Designing a minibinder against an extradiol ring-cleavage dioxygenase

How can a small helical protein hold on to a surface that mixes oily groups with charges? This site presents tryptophan, proline and leucine, which favor nonpolar company, beside arginines and acidic residues that are comfortable in water. A binder has to cover the former without leaving the latter short of partners. The target is the extradiol ring-cleavage dioxygenase class III enzyme subunit B domain-containing protein from Gammaproteobacteria. All structures and binding effects described here are predicted by computation, and none is measured in a laboratory.

Target sequence: MAQVLFISHGSPVEALDKSDNADAWRALSGQLKRPARIVIASAHWSGFPIRLTGSKAPKTIHDFHGFPEPLYDLQYPAPGEPQLARNIACRLSAAGLQSWLDPERGLDHGMWVPLRHLYPDADIPVVGISISARHDPDWHYYLGRQLAQSLDDDTLLICSGSITHNLGDMHGDRIEVSGYVDAFQTWISQQMAQRNDGALLNYRRLAPEAVRAHPSDEHLLPLFIALGAGDTRAPQRFNAVISQQSLAMDAYLFERATVDHAPALPSPIRSLVSVGR

Starting binder, 63 residues: NLEEKLDELLEDYFKKAFKIQKKKDKVENLSDEEEEKFYELFDKAWKEYRAKVKKAIEEYKKQ

Co-folded model of the target and the binder:
């Protein structure tokens, strides 16, 4: 069965081998069918028109600062898959999602940190794909649906973001931060368990503390790609812990949608399909 | 043949998109107005590519 994984990638320090989250990701890898190829979207790569990594050997990007020196020495030298990237770009573009191959973009930490623990040998080809900070959850849901239809059964789609992401609150008041993080994480998990995609797409209006949980929305946008790519079943939830006070670390594992078993598009998304922008 | 022609057109489009992106990356403190002009450049490149694909297919069908 083809799979879709949403993963909360956490801080760059999670790349170090002595991390509880790293242990959880290594265990999660045992729940996955080993893929022949990986497509990964990261909150840390926003671009429109959609960009896909086109290199045969994408570089490892250390897109952080102020972290321990060992992190800057890490490499995740997975091969690229430019023919897969090309095929995706063509199919997305035919669906009105303009796409192109970036011959130089490497893998950012939102991609390689979780991959380093899921598949430590770096021997599975990886194609990165951008999210778009200028587009809403509905647009990302549509992108996820189109990706599900564009990928073969041997390709794993990973959507890397975070359930909560407010770095300013890592040192905030413990009771206040714990309260909103728990409230938002719980609300997300309840909607996921019931496949309330419409409620999830409207999380900024409906979820408790949504703006504080995501002052900007880029770290949750990958969740909507995963929702659009997933079939009608409730996903399995993993690693529902809080890291560094304010980072809810949940992962969600979906079966990938097929033409016959995809959720109905919510009404606002239907109008986006007719325009394609 | 048609397949080779379509591959060439696609590669030309990717190269144009990359050149536009490189120009965009050089702009310090990109304004919303400047960003919208880059989106217009991307859209123009896409529309030109689509027109060339349509023409190539039509020409192939005449053979």

The binder's first helix runs from the target's helical Arg86, across strand residues Trp100 and Leu101, to a loop carrying Pro103 and Glu104. Its second helix meets the target's Pro49, Ser93, Gln98 and Arg134. Each variant is compared with the parent sequence, meaning the best design so far, which is initially the starting binder. Changes are always to binder residues.

1. Asp43 changes to Thr in the second helix, where the aspartate only grazes the target's Gln98. Predicted affinity falls sharply, and the parent stays. Threonine grazes Gln98 too, but elsewhere the binder's Asp7 loses its backbone hydrogen bond to the target's Arg86, and its Glu36 and Tyr39 lose contacts with the target's Arg134. Threonine's branched side chain may suit the helix poorly, though the local contacts do not explain such distant losses.

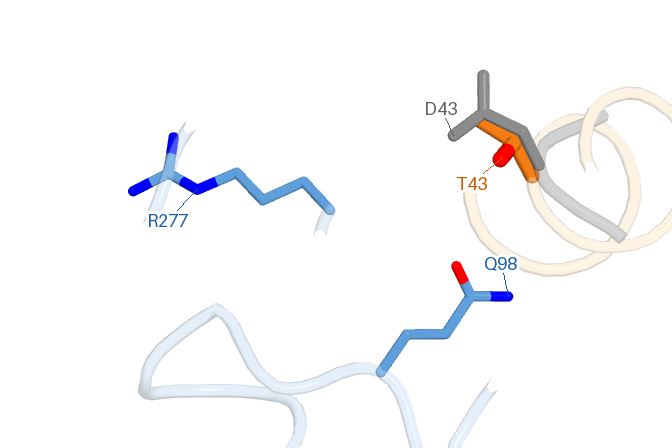
Asp43 to Thr near Gln98 and Arg277, with the old side chain gray, the new one orange and target residues blue. In every panel, a dashed line is a polar contact in that particular model; the discussion ignores those that don't recur across predictions.

2. Tyr39 changes to Asp in the second helix. The tyrosine rests against the target's Phe48 and Arg134 and hydrogen-bonds to that arginine. Predicted affinity is essentially unchanged, so the change is not kept. Asp39 forms a salt bridge with Arg134, while the binder's Glu36 loses its own. The new charge pair may roughly repay what is given up.

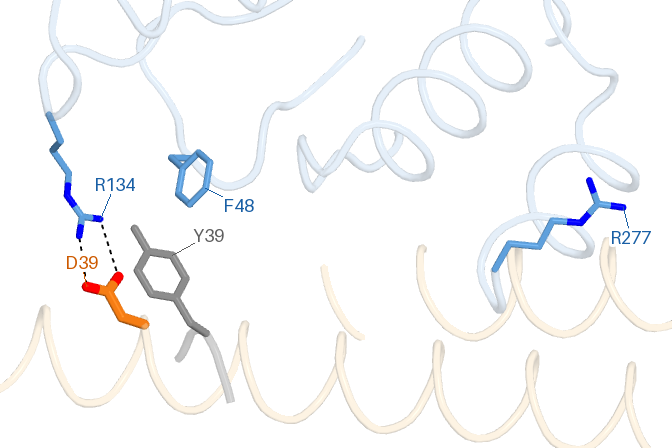
Tyr39 to Asp, with the target's Phe48, Arg134 and Arg277.

3. Tyr13 changes to Leu and Phe18 to Ile, both in the first helix. Tyr13 brushes the target's Gln98, Ser99 and Trp100, while Phe18 lies against its Trp100, Pro103 and Glu104. The predicted effect is strongly negative, and both changes are dropped. The binder adopts a different pose, in which neither new residue keeps a steady contact. Aliphatic side chains may be poor substitutes for flat rings here, but the blame cannot be divided.

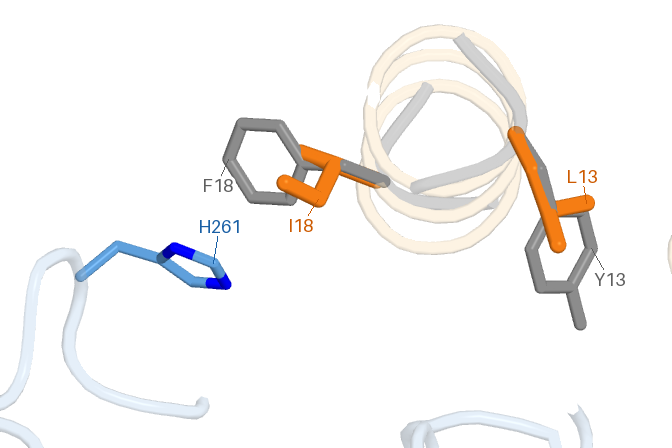
Tyr13 to Leu and Phe18 to Ile near the target's His261, with the old binder laid onto the new pose.

4. Tyr13 changes to Arg, replacing the ring that lightly touches the target's Gln98 to Trp100. Predicted affinity decreases steeply, and the parent stands. The model cannot place this variant reliably, so there are no new contacts to read. The tyrosine may help support the binder's own shape, or a positive charge may be unwelcome here.

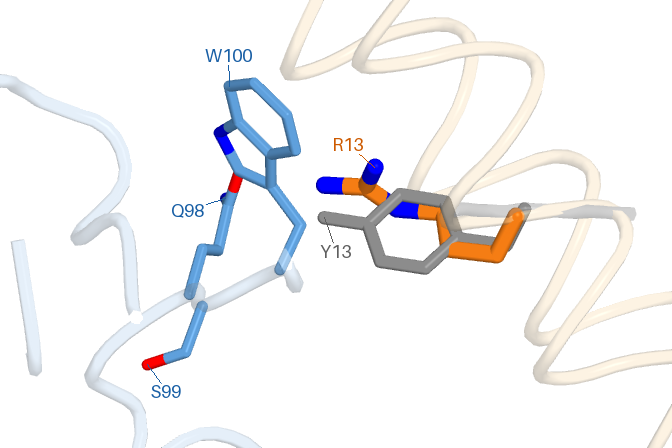
Tyr13 to Arg, laid onto the earlier pose beside the target's Gln98, Ser99 and Trp100.

5. Ala17 changes to Gly in the first helix, removing a methyl group that sits against the target's Trp100. Predicted affinity falls, and alanine is retained. Glycine hardly reaches the tryptophan. It probably leaves a small gap, and its flexible backbone also tends to weaken helices.

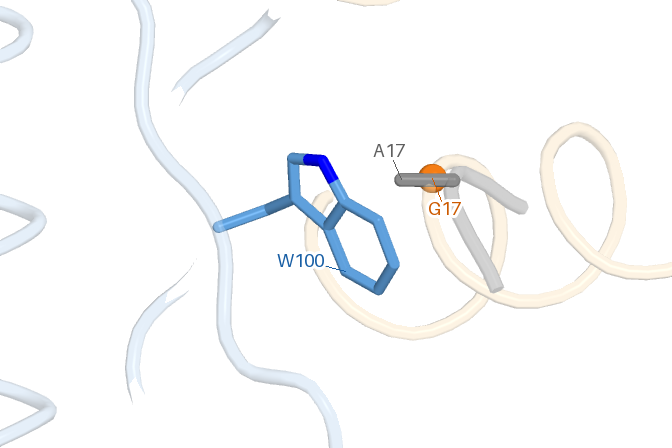
Ala17 to Gly, beside the target's Trp100.

6. Gln21 changes to Leu in the first helix and Phe42 to Tyr in the second. The glutamine lies against the target's Arg51 and Trp100, and the phenylalanine against its Pro49. Predicted affinity drops by a large margin, so neither is kept. No dependable binding arrangement emerges. Losing a polar amide beside arginine could be costly, as could adding a hydroxyl near proline, but this pairing cannot tell us which.

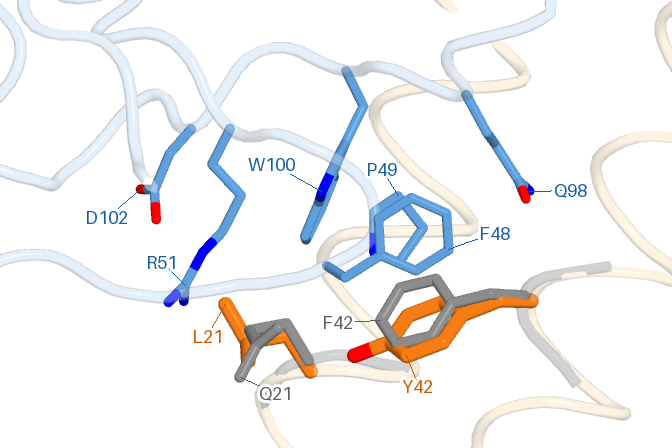
Gln21 to Leu and Phe42 to Tyr, with target residues including Pro49, Arg51 and Trp100.

7. Gln21 changes to Met and Lys22 to Asn. Gln21 contacts the target's Arg51 and Trp100, and its first-helix neighbor Lys22 forms a salt bridge with the target's Glu104. The predicted effect is heavily negative, leaving the parent in place. The binder's position is again uncertain. Asparagine lacks lysine's charge and methionine lacks glutamine's amide, and either loss could contribute.

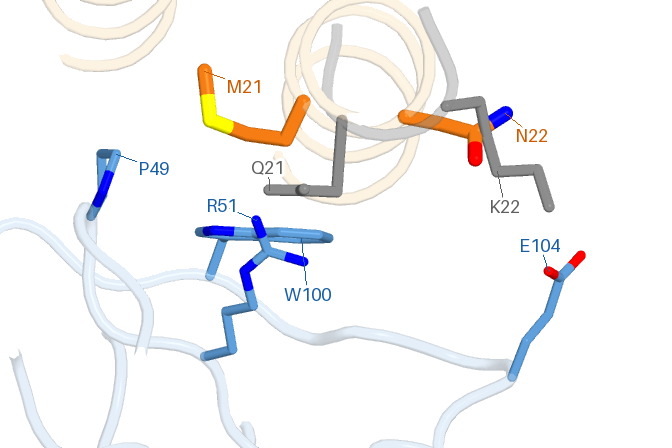
Gln21 to Met and Lys22 to Asn, with the target's Pro49, Arg51, Trp100 and Glu104.

8. Ala17 changes to Gly and Lys22 to Leu, altering the residues that meet the target's Trp100 and Glu104, respectively. Predicted affinity falls steeply, and the pair is discarded. Gly17 scarcely touches Trp100, Leu22 finds no lasting partner, and the pose shifts. The binder's Phe14 gains contact with the target's Arg86, but the same Arg86 and Arg134 contacts vanish as in variant 1. Glycine alone costs less, suggesting that replacing the lysine adds to the damage.

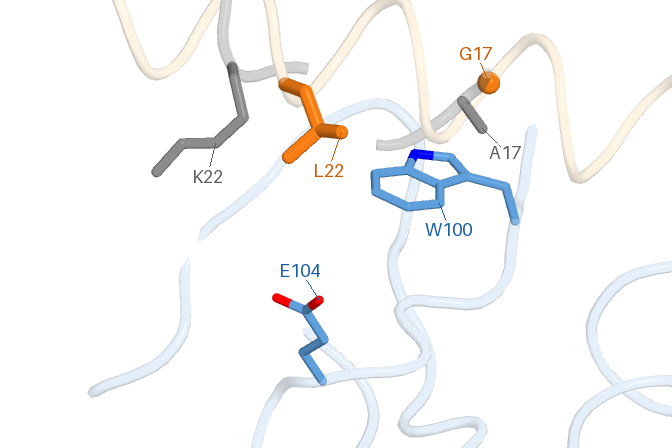
Ala17 to Gly and Lys22 to Leu, with the target's Trp100 and Glu104.

9. Phe18 changes to Gly and Gln21 to Met. Both original residues touch the target's Trp100, with Phe18 also covering Pro103 and Glu104, and Gln21 reaching Arg51. There is a large decrease in predicted affinity, and the parent remains. The model finds no trustworthy pose. Removing a whole ring plausibly hollows out the interface, although the methionine may share responsibility.

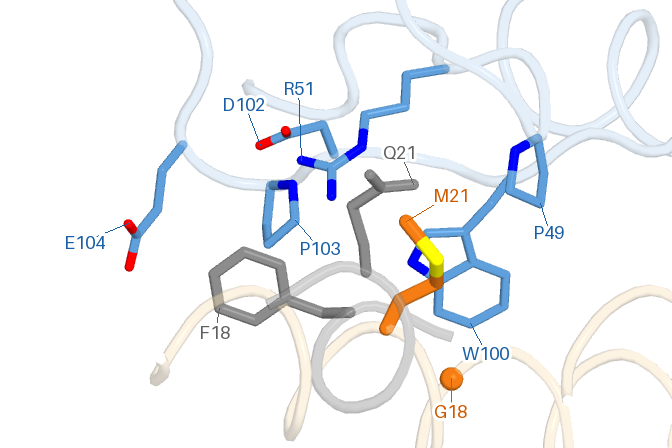
Phe18 to Gly and Gln21 to Met, with target residues including Arg51, Trp100, Pro103 and Glu104.

10. Lys22 changes to Phe, replacing the salt-bridge partner of the target's Glu104. Predicted affinity decreases greatly, so lysine stays. The variant cannot be positioned with confidence. This single change implicates position 22 directly: as with the asparagine and leucine tried earlier, an uncharged side chain may be a poor match for the acidic loop.

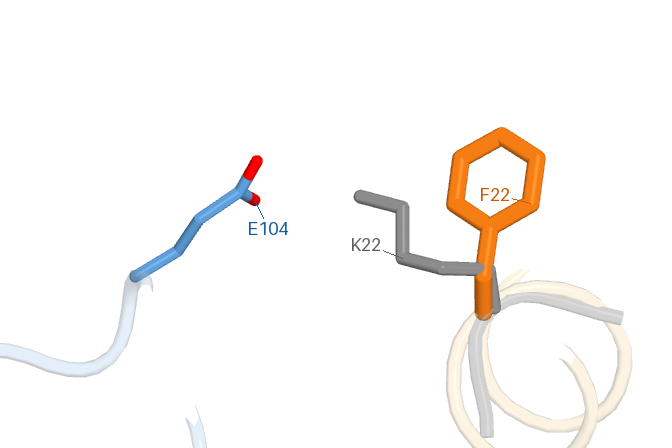
Lys22 to Phe, laid onto the earlier pose beside the target's Glu104.

11. Phe42 changes to Leu, where the ring rests on the target's Pro49. The predicted effect is negative, and phenylalanine is kept. Leucine still touches Pro49, so the contact itself survives. Aromatic faces stack well on proline rings, and a smaller, branched side chain probably fits less snugly.

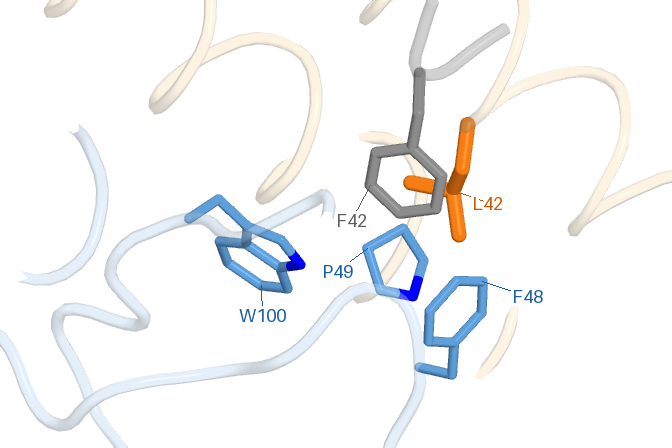
Phe42 to Leu, with the target's Phe48, Pro49 and Trp100.

12. Glu11 changes to Ser and Phe18 to Tyr in the first helix. Glu11 lies along the target's Arg86 and forms a salt bridge with it, while Phe18 covers the target's Trp100, Pro103 and Glu104. Predicted affinity holds about level, and the parent is not replaced. Ser11 has no stable target contact, whereas Tyr18 preserves the ring's contacts and adds a hydrogen bond to Glu104. A gain may offset a loss, or both may be minor.

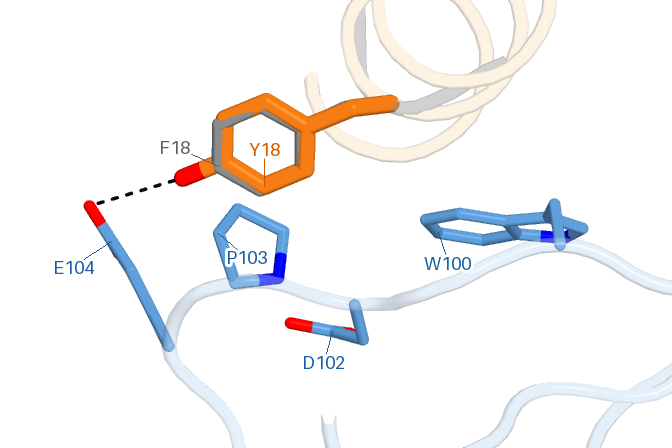
Phe18 to Tyr, with the target's Trp100, Asp102, Pro103 and Glu104.

13. Glu11 changes to Asp, shortening the acid that lies along the target's Arg86 and pairs with its charge. Predicted affinity rises, and this variant becomes the parent sequence. Asp11 keeps the salt bridge without lying along the arginine. The shorter side chain may give up less flexibility in making the same charge pair.

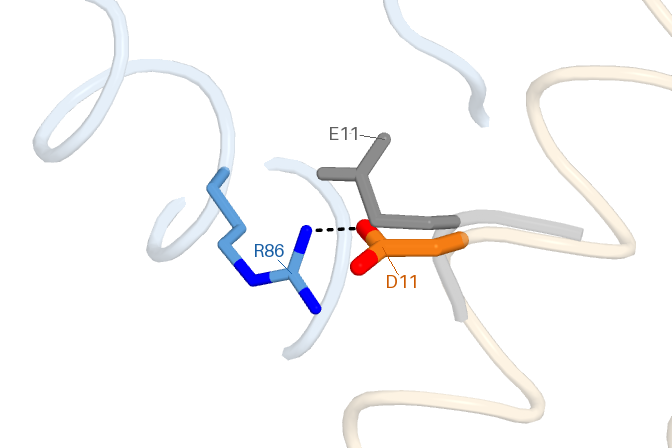
Glu11 to Asp, beside the target's Arg86.

14. Phe14 changes to Tyr in the first helix and Tyr39 to Asp in the second. Phe14 touches the target's Ala89, Trp100 and Leu101, and Tyr39 its Phe48 and Arg134. Predicted affinity increases, and both changes join Asp11 in the new parent. Tyr14 keeps Trp100 and Leu101 but leaves Ala89, while Asp39 takes over from the binder's Glu36 in a salt bridge with Arg134. Elsewhere, the binder's Tyr13 gains a hydrogen bond to Gln98 and its Phe18 reaches Asp102, although its Lys24 comes close to the like-charged Arg134. The helices may settle into a better fit. Asp39 alone makes little difference in variant 2, but that parent differs and Tyr14 is never tested alone, so the credit belongs to the pair.

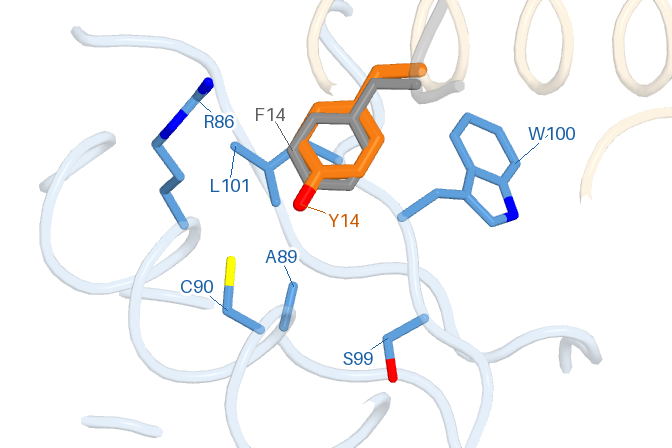
Phe14 to Tyr, with target residues including Arg86, Ala89, Trp100 and Leu101.

15. Gln21 changes to Trp, at the position against the target's Arg51 and Trp100. Predicted affinity decreases, and glutamine stays. Tryptophan touches the same residues, so the contacts alone do not explain the result. Like the leucine and methionine tried here, it is more hydrophobic than glutamine, hinting that a polar amide suits this spot.

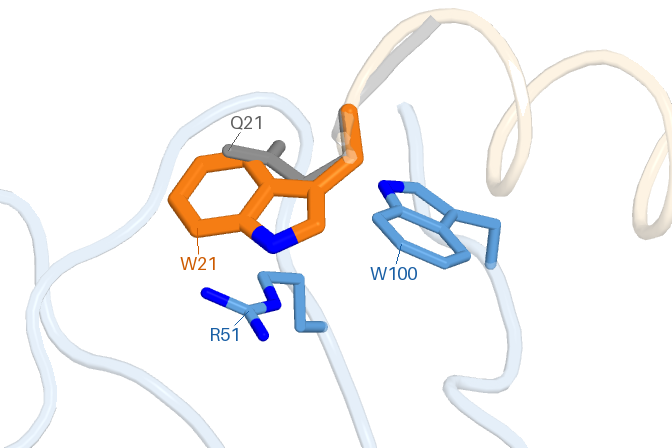
Gln21 to Trp, with the target's Arg51 and Trp100.

16. Leu10 and Phe18, both in the first helix, change to Met. Leu10 rests on the target's Arg86, and Phe18 spans its Trp100, Asp102, Pro103 and Glu104. The predicted effect is strongly negative, and neither change is carried forward. Met10 adds the target's Cys90 and Pro268, Met18 keeps the ring's partners, and the binder's Lys22 regains a salt bridge with Glu104 that the current parent lacks. More contacts need not mean a better design: flexible methionines may fit less firmly, though neither is tested alone.

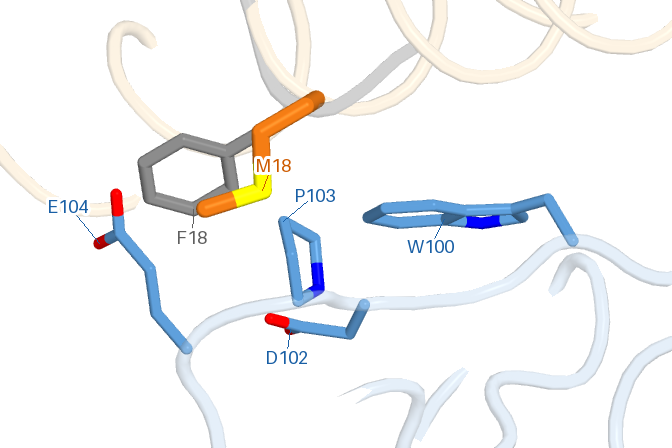
Phe18 to Met, with the target's Trp100, Asp102, Pro103 and Glu104.

The best design overall is variant 14, carrying Glu11 to Asp, Phe14 to Tyr and Tyr39 to Asp. Its predicted affinity is far above that of the starting binder, and its interface is modelled with confidence.

Final sequence: NLEEKLDELLDDYYKKAFKIQKKKDKVENLSDEEEEKFDELFDKAWKEYRAKVKKAIEEYKKQ

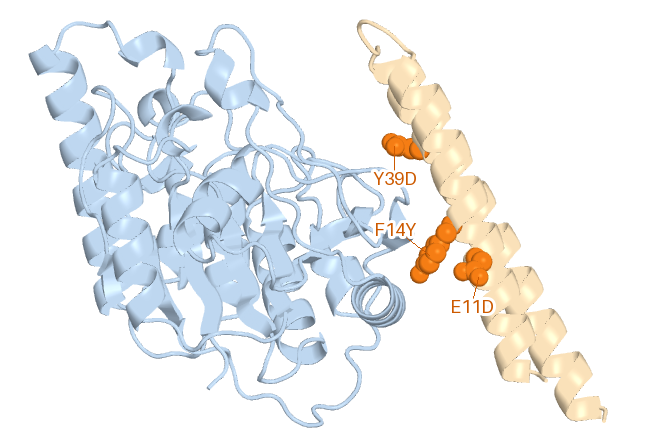
The whole final complex, with the target pale blue, the binder pale orange and side chains that differ from the start as orange spheres.

The predictions favor a binder that surrounds the target's Trp100 with close-fitting side chains: Tyr14, a small Ala17, a polar Gln21 and an aromatic ring at position 18. The second helix adds Phe42, preferred over leucine against the target's Pro49, and Trp46, never varied, against its Ser93 and Gln98. Acids meet the flanking target arginines, with Asp7 and Asp11 at Arg86, beside the binder's Leu10, and Glu35 and Asp39 at Arg134. Aspartate is favored over glutamate at binder position 11.

The predictions also favor keeping the binder's Tyr13, Lys22 and Asp43, even though the last two make no steady target contact in the final model. They argue against glycine at position 17, arginine at 13, threonine at 43, hydrophobic replacements at 21 or 22 and, on the evidence of paired changes only, giving up the ring at 18.